Scientist: The target is eukaryotic translation elongation factor 1 epsilon-1 from Schistocerca.

Target sequence: MVLCDENRLRQLCRSLGVETRNLKSDAGGNVTISASDLSNGRLPDELVTGFGTIALSLAKKADNSLLGKTAEEEACVRQWVEYAVCYINLLDSPGVQQRVLKELNSFLADKTFFVSYHQTLVDKMYYHLLYDVMSSLTFQEKEQYVHLSRWYNHLQQDTKLRQNNKLIMFSRRLLYV

Starting minibinder: SLAELARRLIAELERNGFPFLADLGQERLDAYRDADDPEEKAERRRILTVFYRFMSAIAKRRRARREAARS

A model of the two together, with the target as the first chain:
Amino acid sequence: MVLCDENRLRQLCRSLGVETRNLKSDAGGNVTISASDLSNGRLPDELVTGFGTIALSLAKKADNSLLGKTAEEEACVRQWVEYAVCYINLLDSPGVQQRVLKELNSFLADKTFFVSYHQTLVDKMYYHLLYDVMSSLTFQEKEQYVHLSRWYNHLQQDTKLRQNNKLIMFSRRLLYV
Amino acid sequence: SLAELARRLIAELERNGFPFLADLGQERLDAYRDADDPEEKAERRRILTVFYRFMSAIAKRRRARREAARS
């Protein structure tokens, strides 16, 4: 089962405030959307295919700054979208999950957000892609991935991003000791 | 050179147990080396440069942690 699917794009759309009624999966299981939905009807019935391409286009439609404000930031955003499609997409595999969590945790050690000093598409997309895994981690695992947990806990305080998702608990520690 | 710096960073990422980041870097290195069109090559060079800058800190921090763990 792949995580980069139609449902995750719908969750992303809700967080971005972008409506897309014709988001679909094609016969090969790829996510598609009409170019007319991305252009508010300006373009005809041409299909845009691919989770990463669609996510980038939705961010551009919602707020172009989500793609980064400099050429370097734009390249970083595209790199993390590719990382998601290639590796996070397969998070239901325990070997993939362990490696991804380790890599993301190490990367986030000195960062508030993935690319910039503000949320980009990467932070918003990864919030939704990682929700089930972060929810399933034990408190020991959340402590093991301390930087990833800090980043996720920070993001989930943004109610526009979190929508109807439950807050994930990152501490069982009582107020003593 | 950029290609040599990237190759060394990719090797360091592998050594530190970051195979997916290393794979991402290798794809960018290959795309840069394989590009023949000057405009495409310049764009691939820029992308590889961003990867190198973005990932250098993680390799540096892992090396420091290994050194601290030995003491």

Every structure and binding effect we discuss is predicted by computation, not measured.

If a mutant with tryptophan in place of the binder's Phe20 were built, would it beat the starting design?

Colleague: Probably not; it would fall far short. Phe20, in helix 2, nestles among the target's Tyr83, Tyr87, Val96, Arg99, Val100 and Glu103, with a backbone hydrogen bond to Glu103. The mutant has no reliable docking arrangement, suggesting that the larger ring overfills this pocket.

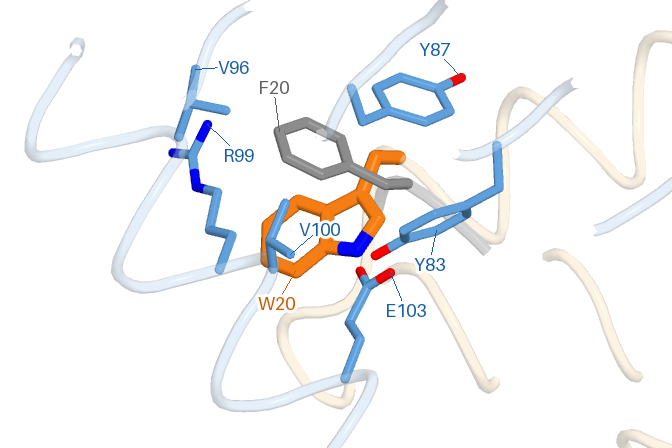
Tryptophan (orange) in place of Phe20 (gray), overlaid on the earlier pose, with target residues including Tyr83, Tyr87 and Val100 in blue. Throughout, dashed lines are the polar contacts of just the one model drawn; the text counts only contacts that most of the models share.

Scientist: Characterise the binding outcome of tyrosine in place of Leu21.

Colleague: Predicted binding is severely impaired. Leu21 rests against the target's Trp80, Tyr83 and Glu103, and its backbone also bonds to Glu103. With tyrosine the binder's placement becomes uncertain, perhaps because a rigid, hydroxyl-tipped ring cannot fit where leucine does.

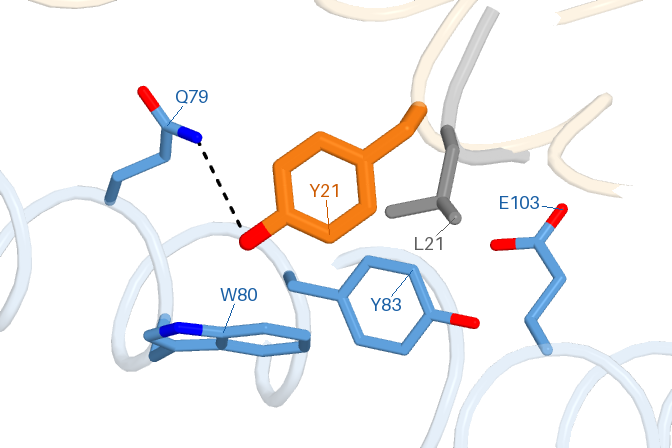
Tyrosine in place of Leu21, with target Gln79, Trp80, Tyr83 and Glu103.

Scientist: How does valine in place of Phe54 change affinity?

Colleague: It probably raises it, and this mutant becomes the incumbent, the design to build on. Phe54, in helix 3, touches the target's Cys76, Phe107 and Val115. Valine keeps only Phe107, and the binder's Leu24 loses contact with target Tyr83. Those losses don't explain the gain, though a smaller side chain may let the helix sit more comfortably.

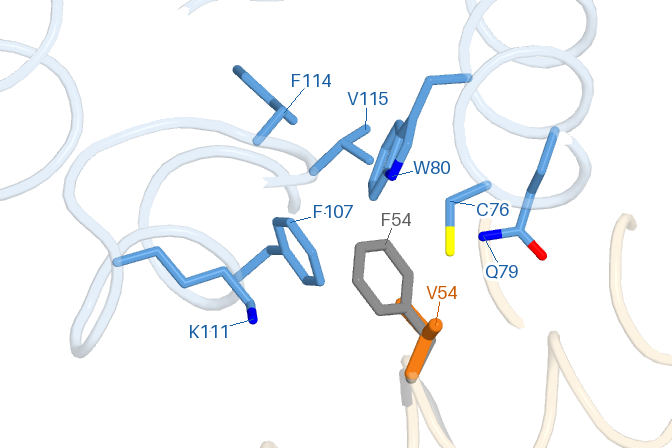
Valine in place of Phe54, with target residues including Cys76, Phe107 and Val115.

Scientist: Suppose I claim that proline in place of Asp23 makes a better binder. Do you agree?

Colleague: I disagree; it is predicted to bind far worse. Asp23 only grazes the target's Tyr87, yet the mutant has no dependable bound position. Proline lacks the amide hydrogen used in helical bonding, so it may distort helix 2, which carries Phe20 and Leu21.

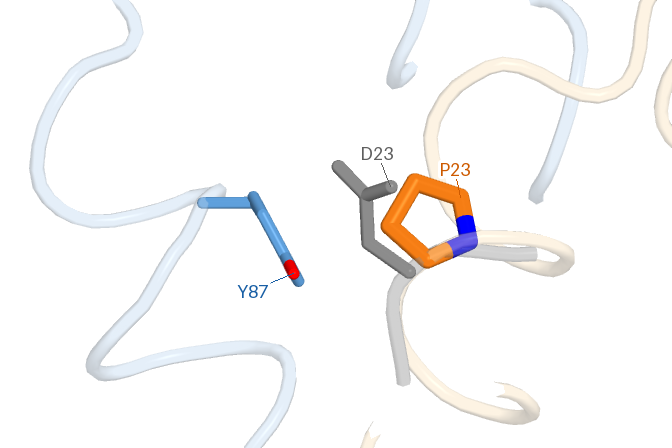
Proline in place of Asp23, overlaid on the earlier pose beside target Tyr87.

Scientist: Does the mutant with leucine in place of Arg61 lose affinity?

Colleague: Yes, a loss is predicted. Arg61, in helix 3, forms a salt bridge with the target's Asp110, hydrogen-bonds to the backbone of Ser106 and lies against Ala109. Leucine, shorter and uncharged, sustains none of these contacts.

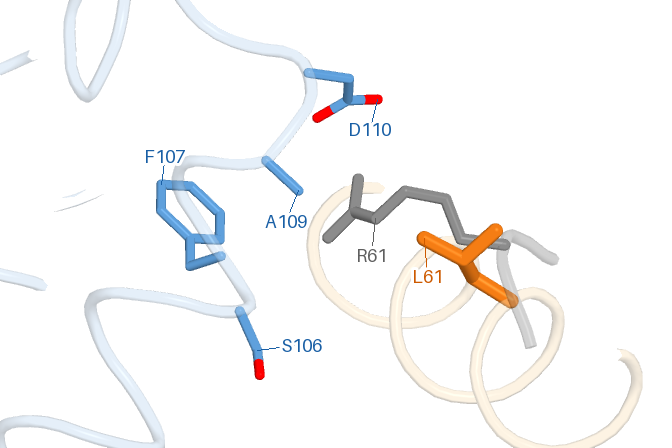
Leucine in place of Arg61, with target Ser106, Phe107, Ala109 and Asp110.

Scientist: Would tyrosine in place of Phe20, together with arginine in place of Leu21, beat the incumbent?

Colleague: Probably not; it would fall far behind. Two well-seated hydrophobic residues are replaced, and no convincing complex emerges. Burying a hydroxyl and a charge near the target's aromatic rings is plausibly costly, but neither substitution can be blamed alone.

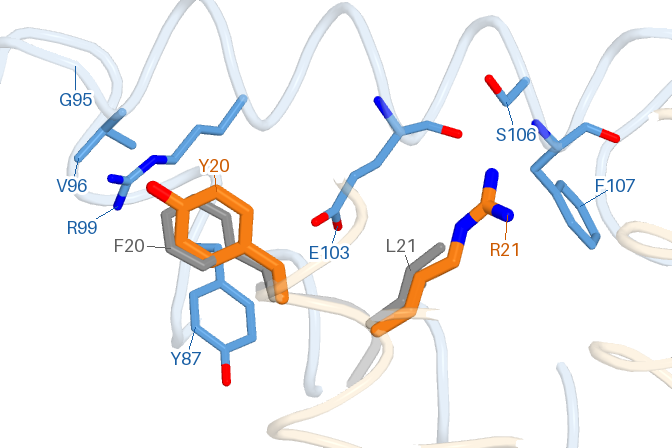
Tyrosine and arginine in place of Phe20 and Leu21, overlaid on the earlier pose, with target residues including Tyr87, Glu103 and Phe107.

Scientist: What is the binding outcome of isoleucine in place of Phe18?

Colleague: Greatly impaired binding is expected. From the loop before helix 2, Phe18 lies across the target's Lys102, Glu103 and Ser106. Isoleucine leaves the docking unresolved. A flat ring may cover that surface in a way a branched side chain cannot.

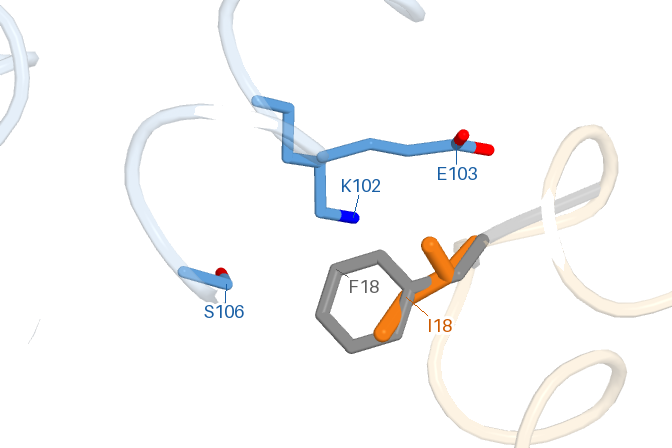
Isoleucine in place of Phe18, overlaid on the earlier pose, with target Lys102, Glu103 and Ser106.

Scientist: How does glutamate in place of Arg28 affect affinity?

Colleague: It probably lowers it sharply. Arg28, in helix 2, makes a salt bridge with the target's Glu82, and the mutant cannot be placed with confidence. Reversing the charge likely turns attraction into repulsion.

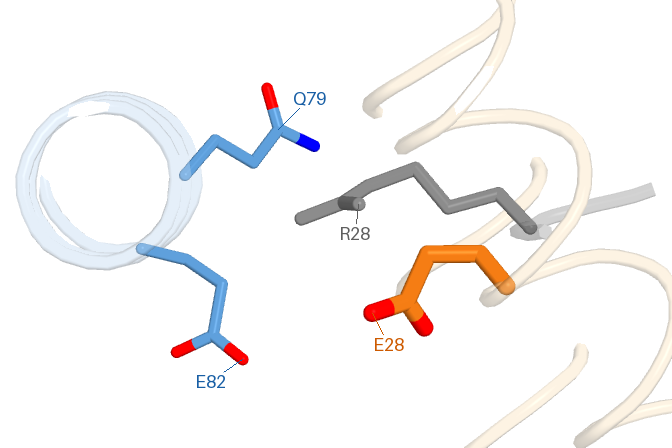
Glutamate in place of Arg28, with target Gln79 and Glu82.

Scientist: Agree or disagree: alanine in place of Arg61 improves on the incumbent.

Colleague: Disagree; modelled binding is far worse. Like leucine, alanine gives up the contacts with the target's Ser106, Ala109 and Asp110. Both results point to arginine's reach and charge, although the contacts don't explain why alanine costs more.

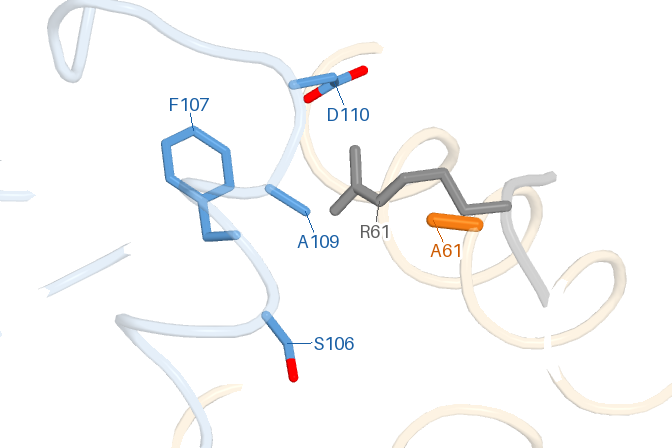
Alanine in place of Arg61, with target Ser106, Phe107, Ala109 and Asp110.

Scientist: Is affinity lost with glutamate in place of Arg8 and leucine in place of Phe20?

Colleague: Yes, computed affinity falls. Position 8, in helix 1, has no lasting hold on the target either way. Leu20 keeps most of the pocket contacts but misses target Val96. Among other shifts, the binder's Phe18 trades target Lys102 for Phe107, and its Pro19 leaves target Arg99. Leucine may underfill the pocket, though Glu8 could contribute too.

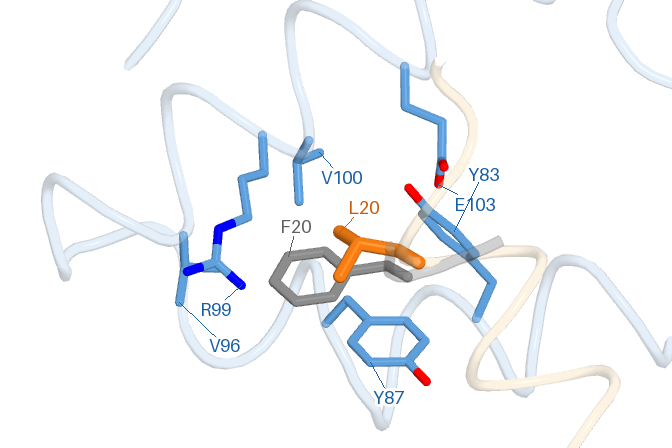
Leucine in place of Phe20, with target residues including Tyr83, Val96 and Val100.

Scientist: Would a mutant with serine in place of Asp23 and leucine in place of Phe51 outdo the incumbent?

Colleague: Probably not; it would be far weaker. Asp23 brushes the target's Tyr87, and Phe51, in helix 3, brushes its Gln79. Such light contacts don't explain why the mutant lacks a trustworthy binding mode. Either substitution might unsettle the binder's own fold.

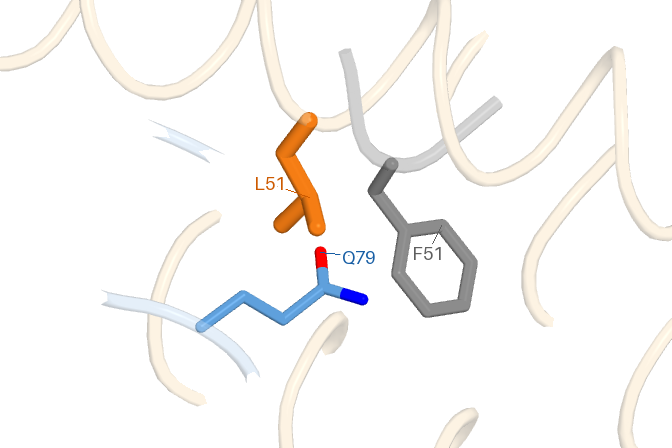
Leucine in place of Phe51, with target Gln79.

Scientist: Characterise binding with phenylalanine in place of Ile58.

Colleague: It is predicted to improve greatly, making this the incumbent. Ile58, in helix 3, only skims the target's Ser106, whereas phenylalanine settles against both Ser106 and Phe107, apparently filling spare room. The binder's Arg65 also gains a salt bridge to target Asp110, while its Arg61 gives up the hydrogen bond to the Ser106 backbone.

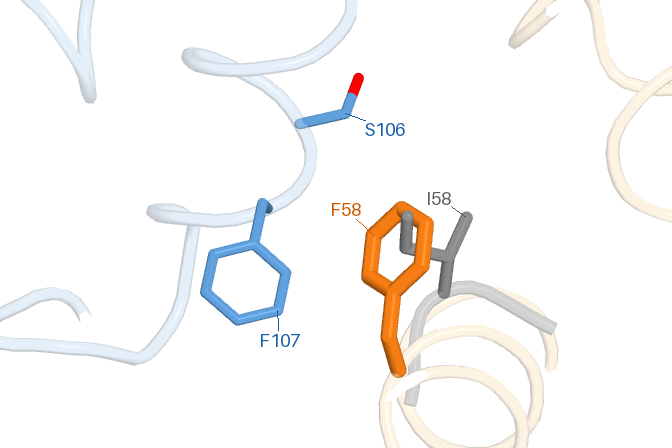
Phenylalanine in place of Ile58, with target Ser106 and Phe107.

Scientist: How do glutamate in place of Phe58 and valine in place of Arg65 change affinity?

Colleague: They probably lower it a great deal. Glu58 still meets the target's Phe107 and pairs with Lys111, but loses Ser106. Val65 cannot keep the salt bridge to target Asp110, and the binder's Val54 parts from Phe107. The new charge pair seems poor compensation, though the two substitutions' effects can't be separated.

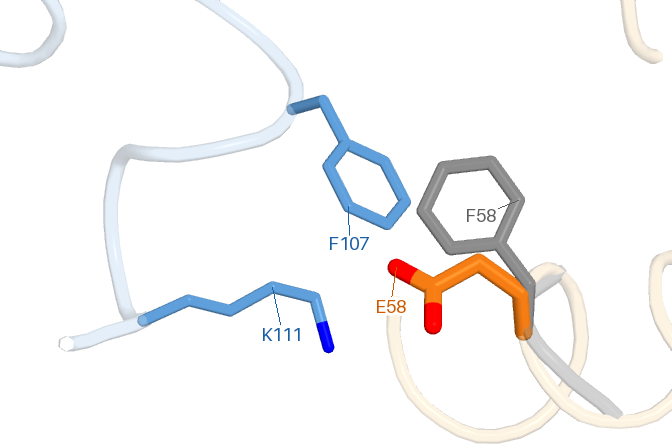
Glutamate in place of Phe58, with the old binder overlaid on the new pose beside target Phe107 and Lys111.

Scientist: Consider the claim that serine in place of Pro19, plus histidine in place of Arg65, binds better. Agreed?

Colleague: No; it is expected to bind worse. At the start of helix 2, proline's contact with target Arg99 gives way to a backbone hydrogen bond with Glu103. His65 holds target Asp110 by a hydrogen bond instead of a salt bridge. Losing proline's rigidity or arginine's charge may outweigh the hydrogen bonds gained.

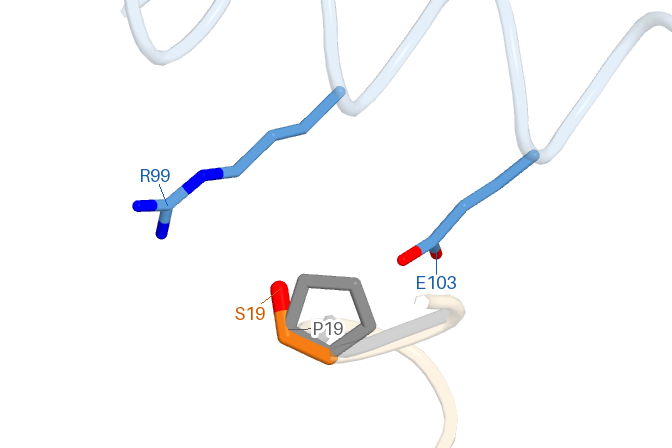
Serine in place of Pro19, with target Arg99 and Glu103.

Scientist: Does the mutant with arginine in place of Glu27 and glutamate in place of Ile47 lose affinity?

Colleague: No, it gains predicted affinity and becomes the incumbent. Glu27, in helix 2, sits near the target's similarly negative Glu82. Arginine makes only glancing contact with Glu82, Cys86 and Tyr87, so relief of repulsion may matter most there. Glu47, in helix 3, just reaches target Gln79, where isoleucine had no lasting contact. The binder's Asp23 and the backbone of its Leu24 also gain hydrogen bonds to target Tyr87. Neither substitution can take sole credit.

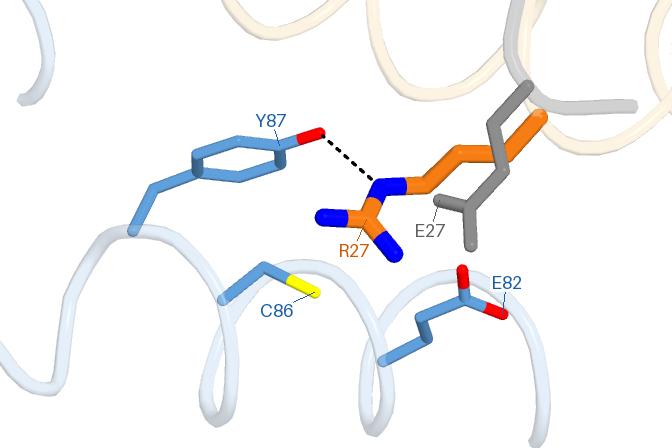
Arginine in place of Glu27, with target Glu82, Cys86 and Tyr87.

Scientist: If built, would a mutant with serine in place of Val50 beat the incumbent?

Colleague: Probably not; it would fall short. Val50, in helix 3, leans on the target's Glu72 and Ala75, which the smaller, polar serine hardly reaches. The binder's Arg28 also loses a hydrogen bond to target Gln79, and its Met55 loses contact with target Trp80, suggesting a wider loosening.

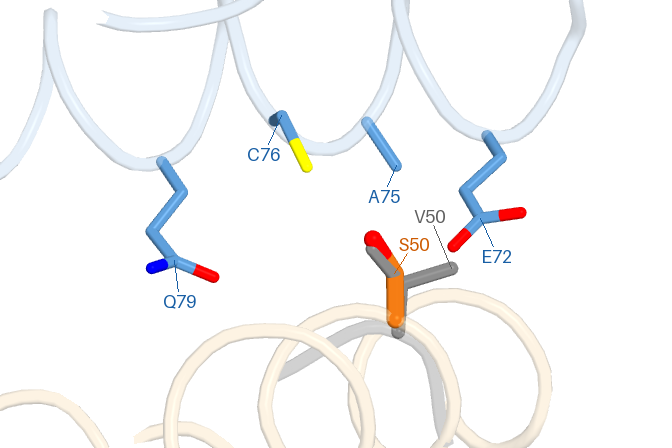
Serine in place of Val50, with target Glu72, Ala75, Cys76 and Gln79.

Scientist: Which design is best overall?

Colleague: The one carrying valine in place of Phe54, phenylalanine in place of Ile58, arginine in place of Glu27 and glutamate in place of Ile47. It is predicted to bind far better than the start, with a confidently modelled interface.

Its sequence: SLAELARRLIAELERNGFPFLADLGQRRLDAYRDADDPEEKAERRRELTVFYRVMSAFAKRRRARREAARS

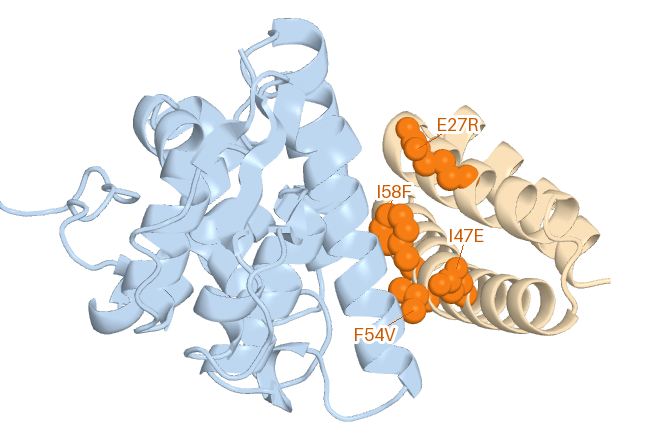
The final complex, with the target pale blue, the binder pale orange and side chains that differ from the start as orange spheres.

Scientist: What does this target want from a binder?

Colleague: The predictions favor a closely fitted hydrophobic centre: the binder's Phe18 on the loop, Phe20 in the pocket by target Tyr83 and Tyr87, and Leu21 against target Trp80. On helix 3, they favor compact valines at 50 and 54 and an aromatic ring at 58 against target Phe107.

Around that centre, they favor arginines facing the target's acids, with binder position 28 meeting Glu82, and 61 and 65 meeting Asp110. Arg27 and Glu47 are supported as a pair. The predictions argue against larger residues at 20 or 21, isoleucine at 18, proline at 23, serine at 50, negative charge near target Glu82, and short, uncharged side chains at 61.